Engineer: What surface of the target does the binder cover?

Analyst: A patch of helices and adjoining loops on a Rid family hydrolase from Actinomycetes. The binder is an antibody Fv. Every structure, gain, loss and tie here is a computed estimate, with nothing measured.

Engineer: The target sequence is: MSSVTPTGARTDRVVIPAGTEGGVARYRSVPARITGDLMFISGQIGSIGSDGELVADAAEQARNAIAGLGDVLAEAGCTFADVVELTTYHTGGWQAAEDTFVPAKADVFPEPYPAWTAVGVTDLAYGAVIEIAAVARIPQKDCS

The starting antibody, numbered sequentially along each chain, is: VH: EVQLQQSGPELVKPGASVKISCKASGYIFENSAMNWMKQSPEKSLEWIGEIHLVLDYTTDNQKFKAKATLTVDKSSSTAYMQLKSLTSEDSAVYYCARGKNGYWGQGTSVTVSS VL: DIVLTQSPASLAVSLGQRATISCRASESLTRISKIKLQWYQQKPGQPPKVLIYAASNLASGVPARFSGSGSGTDFSLNIHPVEEDDIAMYFCQQKFRYPSTFGGGTKLEIK

In silico complex, binder last:
């Protein structure tokens, strides 16, 4: 059995977009990990803005979380079309997700749509109202 | 309303160290990142590093890693930058800046006398 | 490191006319329609003040005669009409990758 190391900016088994390195050290977790042709993407939250600020607004958080997912996908040479499964965690009741996350999600995921499970939870880190975990399929041409 | 008040000018000898303070007011200090910049006499700007207060880590520009140490005191809402082993090349105006929307302190002039 | 190349280094513009300052990045600053490019104004003896964030969004309190545009690697700051108060240095900054970097600056003068 042989392994193939992908070319470009990606490491063989982990995906770490620029600016996310601190979380790796702090929590000993990576933004994504690749095994075979699947990439497992850690939960993306939107309560921390790109300038390091806490963000309270739920619609802004939804956009930020989706942008974080997009950053991981782009770092791996993927797009939103490569996402096969989403698991999303929500605080503050389902209507809030319907008003913020659902429209934002609809704007970025093309057919074929990912499988999706959404779960209400009591709390998320750093005041997050949404966290997005995902699994993506690595495109054959751009895979390890 | 957002204000970043920096410590006063420094005149120091080569080889000395200096510690510049940056006191924040008008926002929740630990909810935003703090950045430090160097502006040379020729006006060029360089980013020194960032303290990410929400996630509690520091990212340094490798060029300044041996020169500058960034710290904070959350109880006083104050960020600090220590510059060590000063040379004439370190003579500059140093700024702190809040990450979001780029509010900058008034600057601290450091002059290293020969 | 991402290199930002500003042009021109110096610009003299008559009052009421248009000033255009260019900032070109050595690699794309755009990710999922998010653009990590800011513009600053620095008047003599003062710290830099943000004018534009995300390439085109006007910062609070900045007059509408300032505008920003561009994506990818090519960005512009536009001032129209130019007023005497606009005499300053102008810088672009990228916040896309560490280390964050600045353009070399553009000096705007009247006449």
């Amino acid at each position: 059995m042989s392994s193939v190391t992908p070319t470009g900016a990606r490491t063989d088994r982990v995906v770490i977009p620029a600016g996310t390195e601190g979380g790796v050290a702090r929590y000993r977790s990576v933004p994504a990990r690749i095994t075979g042709d699947l990439m497992f993407i850690s939960g993306q939250i939107g309560s921390i803005g790109s300038d390091g600020e806490l963000v309270a607004d739920a619609a802004e958080q939804a956009r930020n979380a989706i942008a974080g997912l997009g950053d991981v996908l782009a770092e791996a040479g993927c797009t939103f079309a490569d996402v096969v499964e989403l698991t999303t965690y929500h605080t503050g009741g389902w209507q809030a997700a319907e008003d913020t996350f659902v429209p934002a999600k609809a704007d970025v995921f093309p057919e074929p749509y990912p499988a999706w499970t959404a779960v209400g939870v009591t709390d998320l880190a750093y005041g997050a109202v949404i966290e997005i975990a995902a699994v993506a399929r690595i495109p054959q041409k751009d895979c390890s | 309303e957002v204000q970043l008040q920096q410590s006063g000018p420094e005149l120091v000898k080569p080889g000395a160290s200096v510690k510049i303070s940056c006191k924040a007011s008008g926002y929740i200090f630990e909810n935003s990142a703090m950045n430090w910049m160097k502006q040379s006499p020729e006006k060029s700007l360089e980013w020194i590093g960032e303290i990410h207060l929400v996630l509690d880590y520091t990212t340094d520009n490798q060029k300044f890693k041996a020169k500058a140490t960034l710290t904070v005191d959350k109880s006083s809402s104050t960020a600090y930058m220590q510059l060590k082993s000063l040379t004439s090349e370190d003579s500059a105006v140093y700024y702190c800046a809040r990450g979001k929307n780029g509010y900058w302190g008034q600057g601290t002039s450091v002059t290293v006398s020969s | 490191d991402i290199v930002l190349t500003q042009s021109p280094a110096s610009l003299a513009v008559s009052l009421g006319q248009r000033a255009t300052i260019s900032c070109r990045a050595s690699e794309s600053l755009t990710r999922i329609s998010k653009i990590k490019l800011q513009w600053y104004q620095q008047k003599p003896g003062q710290p830099p003040k943000v004018l534009i964030y995300a390439a085109s969004n006007l910062a609070s309190g900045v007059p509408a005669r300032f505008s920003g545009s561009g994506s990818g690697t090519d960005f512009s700051l536009n001032i129209h009409p130019v007023e005497e108060d606009d005499i300053a240095m102008y810088f672009c900054q990228q916040k896309f990758r560490y280390p964050s970097t600045f353009g070399g600056g553009t000096k705007l003068e009247i006449k």

The first step swaps heavy Ser32 to Leu, light Arg31 to Tyr and light Phe96 to Asp. What happens?

Analyst: Arg31 rests against target Asp71, Ser32 grazes target Gly52 and Glu53, and Phe96 brushes target Ala18. The result is a large predicted loss, with no reliable bound structure. Removing a positive charge beside Asp71 may contribute.

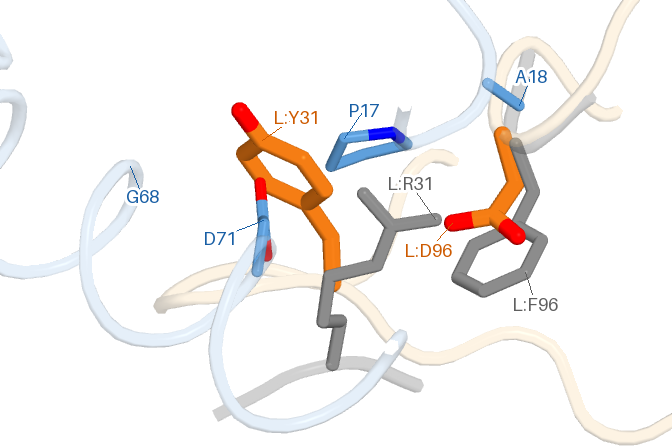
Light Arg31 to Tyr and Phe96 to Asp near target Asp71 and Ala18, with old side chains gray, new ones orange and target residues blue. Only one of the repeated predictions is pictured each time, with dashes for its possible hydrogen bonds; only those that persist from model to model count as bonds in the text.

Engineer: How about heavy Asn31 to Asp, His52 to Ile and Tyr57 to Trp, with light Lys36 to Arg?

Analyst: Asn31 makes a backbone hydrogen bond with target Leu54, and His52 lies against target Gly52. Tyr57 bonds to target Gly19's backbone and touches Gly22, while Lys36 bonds to target Ser50. This scores above the start and becomes the best design so far.

Arg36 forms a salt bridge with target Asp51, whose backbone now bonds to heavy Ser32 and Ala33. Trp57 covers target Gly22 and Gly23, where the absence of side chains suits a flat ring. These additions plausibly outweigh the lost hydrogen bonds and the lighter contacts of Asp31 and Ile52.

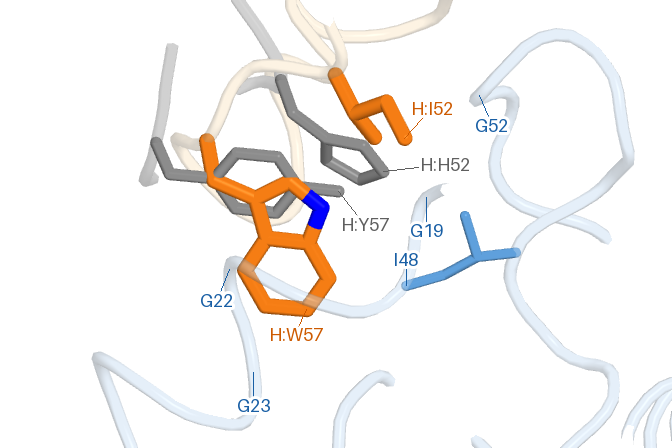
Heavy Tyr57 to Trp and His52 to Ile near target Gly22, Gly23 and Gly52.

Engineer: And heavy Gly99 to Arg with light Lys34 to Arg?

Analyst: Gly99 skims target Asp51, and Lys34 hydrogen-bonds to target Asn64. The pair is less likely to bind, by the model, than the best design so far. Arg99 bonds to target Ser50's backbone and Arg34 pairs with target Asp71, but heavy Ser32 loses its bond to Asp51 and light Arg31 leaves Asp71. The arginines may be displacing useful contacts.

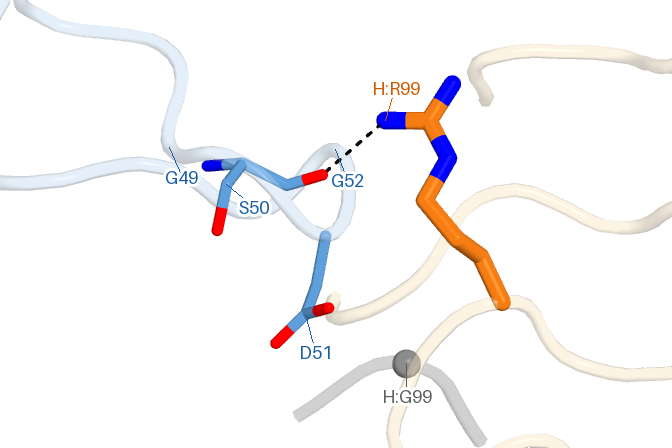
Heavy Gly99 to Arg beside target Ser50 and Asp51.

Engineer: What about heavy Asp31 to Tyr, heavy Ser32 to Gly and light Tyr98 to Asn?

Analyst: Asp31 grazes target Gly52 through Leu54, Ser32 bonds to target Asp51's backbone, and Tyr98 lies against target Ala18 and Gly19. The variant scores far below the best design so far. Its placement is uncertain, so contacts cannot show why.

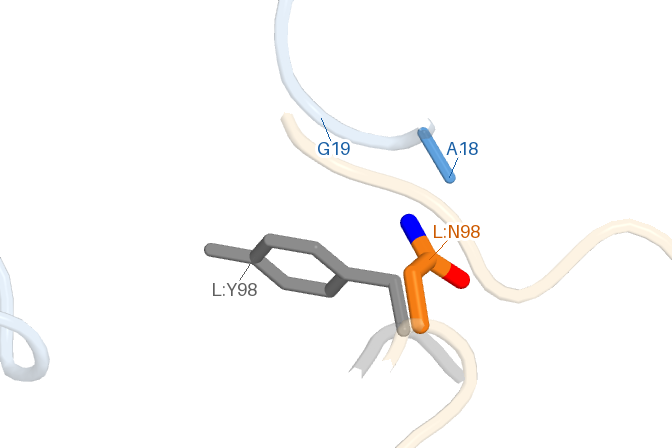
Light Tyr98 to Asn beside target Ala18 and Gly19.

Engineer: Suppose the only swap is light Tyr98 to Lys?

Analyst: That replaces the ring lying on target Ala18 and Gly19. It brings a predicted gain and is carried forward. Lys98 keeps only the Ala18 contact, and light Arg36 stops packing against target Ser50. The ring is evidently dispensable, though these contacts don't explain the gain.

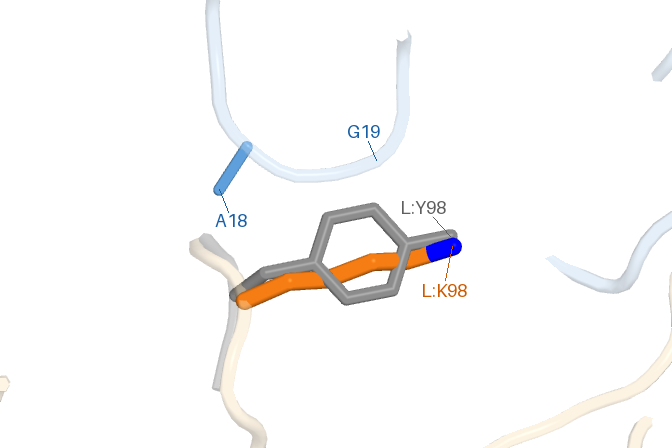
Light Tyr98 to Lys beside target Ala18 and Gly19.

Engineer: Next, light Lys34 to Arg with light Ile35 to Thr?

Analyst: Lys34 bonds to target Asn64, and Ile35 has no lasting target contact. The model rates this more likely to bind, so both swaps stay. Arg34 keeps that bond and lies along target Arg63, Asn64 and Ala67, while Thr35 stays clear. Broader packing may offset the like charge of Arg63. Arg34 also appeared in an earlier loss, so its partner swap seems to matter.

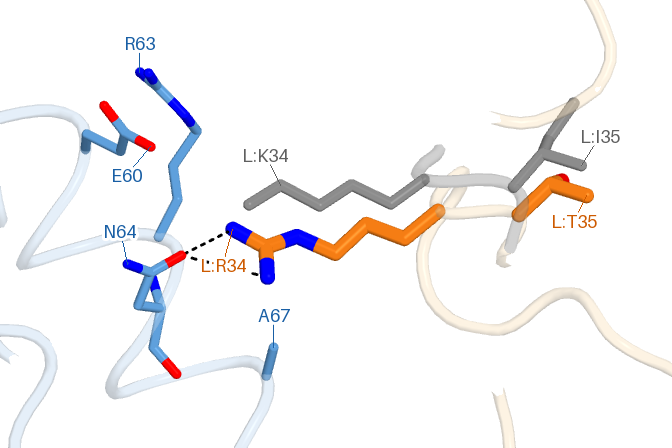
Light Lys34 to Arg and Ile35 to Thr, with target Arg63, Asn64 and Ala67.

Engineer: What of heavy Ser32 to Ile, Ala33 to Gln and Leu55 to Ser, plus light Arg31 to Val?

Analyst: Ser32 brushes the target's Asp51 loop, and Ala33 bonds backbone to backbone with Asp51. Leu55 nestles against target Ile48 and Tyr126, with a backbone hydrogen bond to target Arg26. Arg31 pairs with target Asp71. The predicted loss is large, and no dependable complex emerges. Giving up both hydrophobic packing and a salt bridge is a plausible cause.

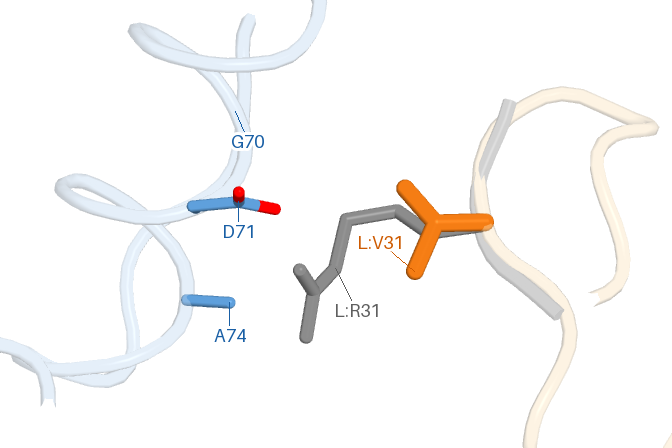
Light Arg31 to Val near target Gly70, Asp71 and Ala74.

Engineer: Then heavy Ala33 to Gln and Asp56 to Gln, with light Ile32 to Met and Lys95 to His?

Analyst: Ala33 bonds to target Asp51's backbone, and Lys95 pairs with its charge. Asp56 grazes target Arg26, and Ile32 touches target Phe80. This scores far below the best design so far, without a trustworthy binding position. Histidine is mostly neutral, so it would probably weaken the hold on Asp51.

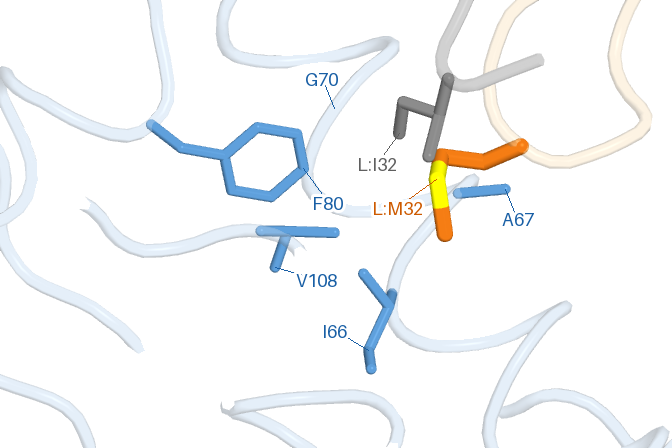
Light Ile32 to Met near target Ile66 and Phe80.

Engineer: How do heavy Ala33 to Ile and light Arg36 to Tyr fare?

Analyst: Both old residues engage target Asp51, Ala33 by backbone and Arg36 by salt bridge, and Arg36 also bonds to target Ser50. By the model, binding is far less likely, and the pose is unresolved. Tyrosine cannot replace the charge, and isoleucine may crowd the loop.

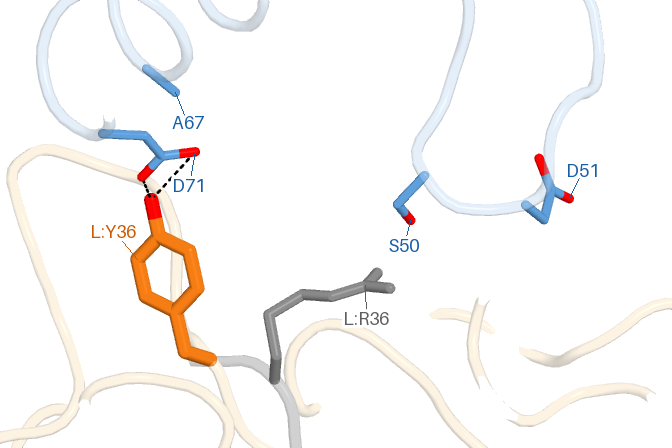
Light Arg36 to Tyr near target Ser50 and Asp51.

Engineer: And heavy Asp31 to Ile with heavy Leu55 to Thr?

Analyst: Asp31 skims target Gly52 through Leu54, while Leu55 contacts target Ile48, Tyr126 and Arg26. A large predicted loss follows, with no convincing placement. Shorter, more polar threonine may cover Ile48 and Tyr126 poorly, though Ile31 could also be responsible.

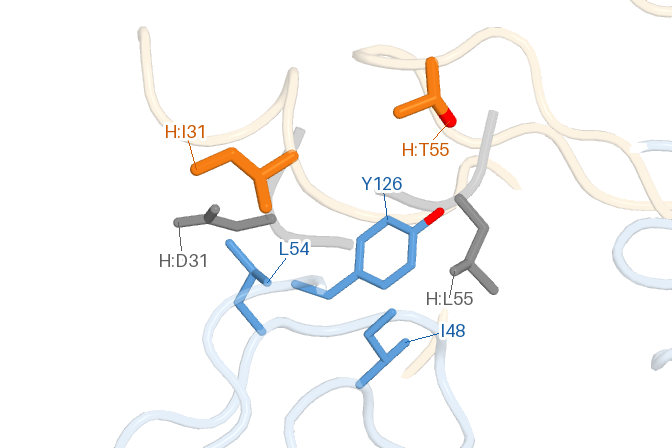
Heavy Leu55 to Thr and Asp31 to Ile near target Ile48, Leu54 and Tyr126.

Engineer: What about heavy Leu55 to Phe, Trp57 to Phe and Gly99 to Asp, with light Lys98 to Asn?

Analyst: Leu55 sits on target Ile48 and Tyr126, and Trp57 on target Gly22 and Gly23. Gly99 grazes target Asp51, and Lys98 brushes target Ala18 and Gly19. The variant scores far below the best design so far and cannot be placed reliably. Asp99 might repel Asp51, and position 55 may need leucine's shape as well as its hydrophobicity.

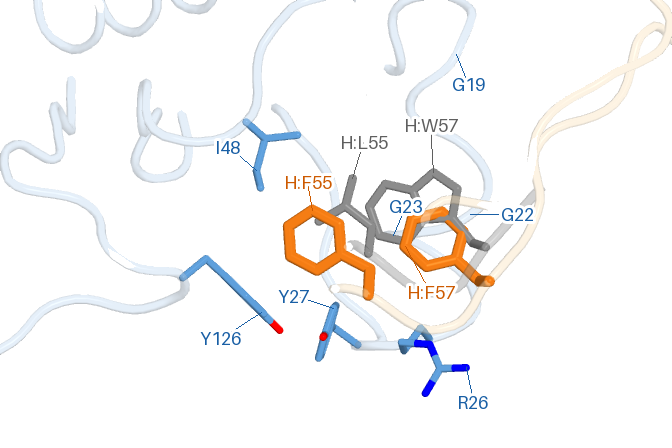
Heavy Leu55 to Phe and Trp57 to Phe near target Gly22, Gly23, Ile48 and Tyr126.

Engineer: Now heavy Asp31 to Glu, with light Ile32 to Val and Ser33 to Gly?

Analyst: Asp31 lightly touches target Gly52 through Leu54, Ile32 meets target Phe80, and Ser33 has no stable contact. This is a predicted gain and becomes the best design so far.

Glu31 restores packing and the backbone bond with Leu54, Val32 keeps Phe80, and Gly33 stays clear. Heavy Ala33 and Ile52 settle against Gly52, although Ala33 loses its bond to target Asp51 and heavy Val54 leaves target Tyr126. A closer fit along this loop may explain the gain.

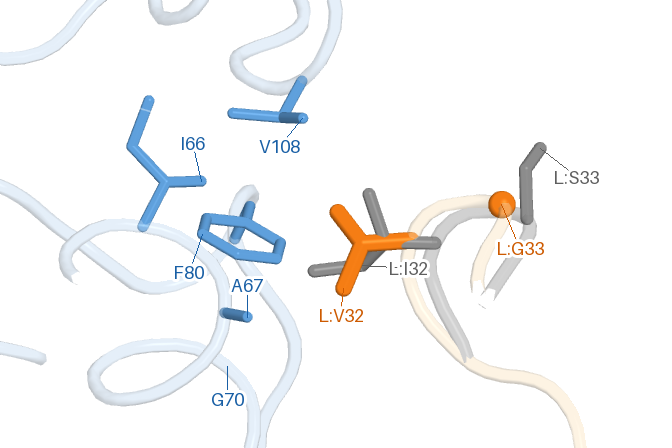
Light Ile32 to Val and Ser33 to Gly, with target Ile66 and Phe80.

Engineer: What follows from heavy Glu31 to Arg and Ile52 to Arg, with light Ala55 to Gly and Asn57 to Lys?

Analyst: Glu31 holds target Leu54, Ile52 touches target Gly52, and neither light residue makes steady contact. It scores about level, so nothing is adopted. Heavy Arg31 keeps the Leu54 contacts, suggesting that charge matters little there. Arg52 adds a bond to target Ser50's backbone, perhaps offset by heavy Leu55 losing its bond to target Arg26.

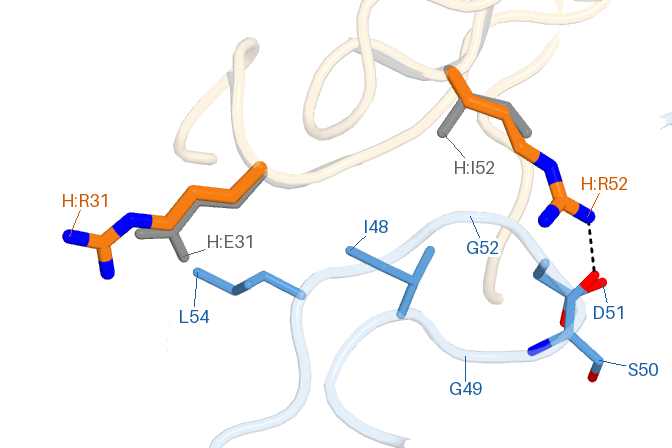
Heavy Glu31 to Arg and Ile52 to Arg near target Ser50, Gly52 and Leu54.

Engineer: And heavy Ile28 to Thr, Glu31 to Lys and Ile52 to Arg, plus light Arg97 to Lys?

Analyst: Ile28 is off the interface, Glu31 and Ile52 meet target Leu54 and Gly52, and Arg97 grazes target Glu75. The prediction is essentially unchanged, and the best design so far stands. Lys31 retains Leu54, Lys97 leaves Glu75, and Arg52 again bonds to target Ser50 without evident benefit.

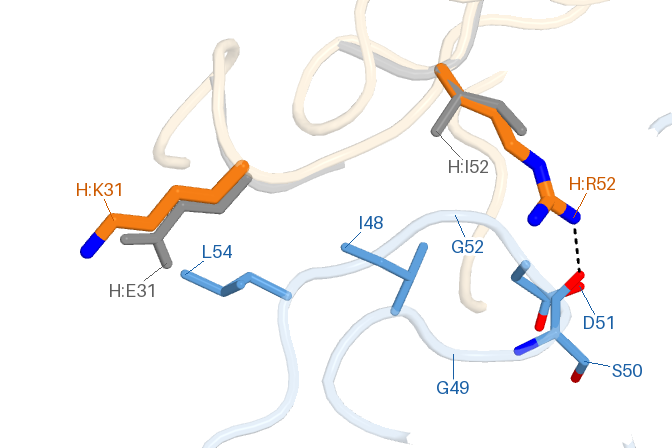
Heavy Glu31 to Lys and Ile52 to Arg near target Ser50, Gly52 and Leu54.

Engineer: How about heavy Ile28 to Thr, Glu31 to Asn and Asn101 to Asp, with light Arg97 to Lys?

Analyst: Only Glu31, on target Leu54, and Arg97, faintly on target Glu75, make steady contact. By the model, this is about as likely to bind, and it isn't kept. Asn31 preserves the Leu54 contacts and the other new residues stay clear, which probably explains the tie.

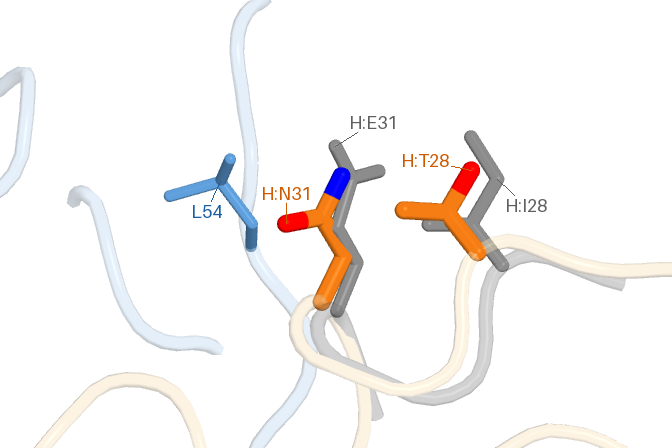
Heavy Glu31 to Asn and Ile28 to Thr, with target Leu54.

Engineer: What about heavy Trp57 to Gln, heavy Gly99 to Arg and light Val32 to Met?

Analyst: Trp57 covers target Gly22 and Gly23, Gly99 skims target Asp51, and Val32 touches target Phe80. The predicted loss is large. Arg99 pairs with Asp51 and Met32 adds target Ala67, but Gln57 reaches only Gly22. Heavy Ala33 leaves target Gly52, and light Arg34 stops packing on target Asn64 and Ala67. The added salt bridge apparently cannot make up for the lost fit.

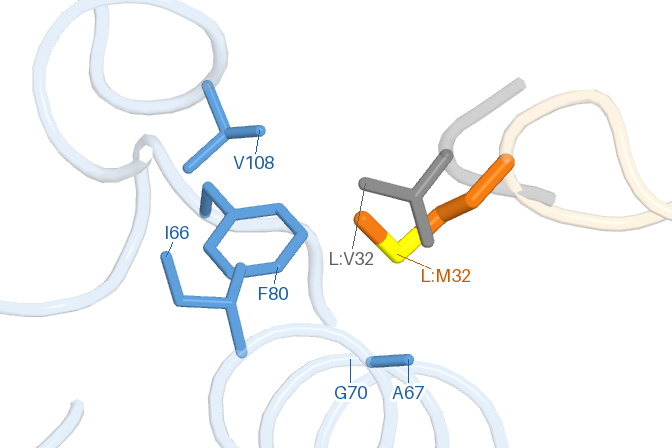
Light Val32 to Met near target Ala67 and Phe80.

Engineer: Which design is best overall?

Analyst: The one from the step that introduced heavy Glu31. It also carries heavy Ile52 and Trp57, and light Val32, Gly33, Arg34, Thr35, Arg36 and Lys98. It scores far above the start, with a confidently predicted interface.

Its sequence is: VH: EVQLQQSGPELVKPGASVKISCKASGYIFEESAMNWMKQSPEKSLEWIGEIILVLDWTTDNQKFKAKATLTVDKSSSTAYMQLKSLTSEDSAVYYCARGKNGYWGQGTSVTVSS VL: DIVLTQSPASLAVSLGQRATISCRASESLTRVGRTRLQWYQQKPGQPPKVLIYAASNLASGVPARFSGSGSGTDFSLNIHPVEEDDIAMYFCQQKFRKPSTFGGGTKLEIK

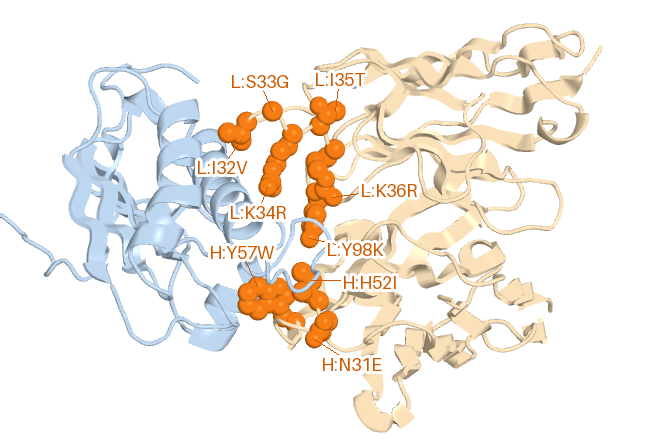
The whole final complex, with the target pale blue, the binder pale orange and side chains that differ from the start as orange spheres.

Engineer: So what does this target want from a binder?

Analyst: The predictions favor positive side chains facing its acids: light Arg36 and Lys95 at target Asp51, light Arg31 at target Asp71, and heavy Lys100 at target Glu53. They favor hydrophobic heavy Val54 and Leu55 around target Ile48, a broad ring at heavy 57 over target Gly22 and Gly23, light Val32 against target Phe80, and light Arg34 along target Asn64. Heavy 31 holds target Leu54 through its backbone and accepts Glu, Arg, Lys or Asn.

They disfavor enlarging heavy Ser32, Ala33 or Gly99, replacing heavy Leu55, shrinking heavy Trp57, and removing the charges facing target Asp51 and Asp71. Those swaps all came in combinations, so each warning is an inference.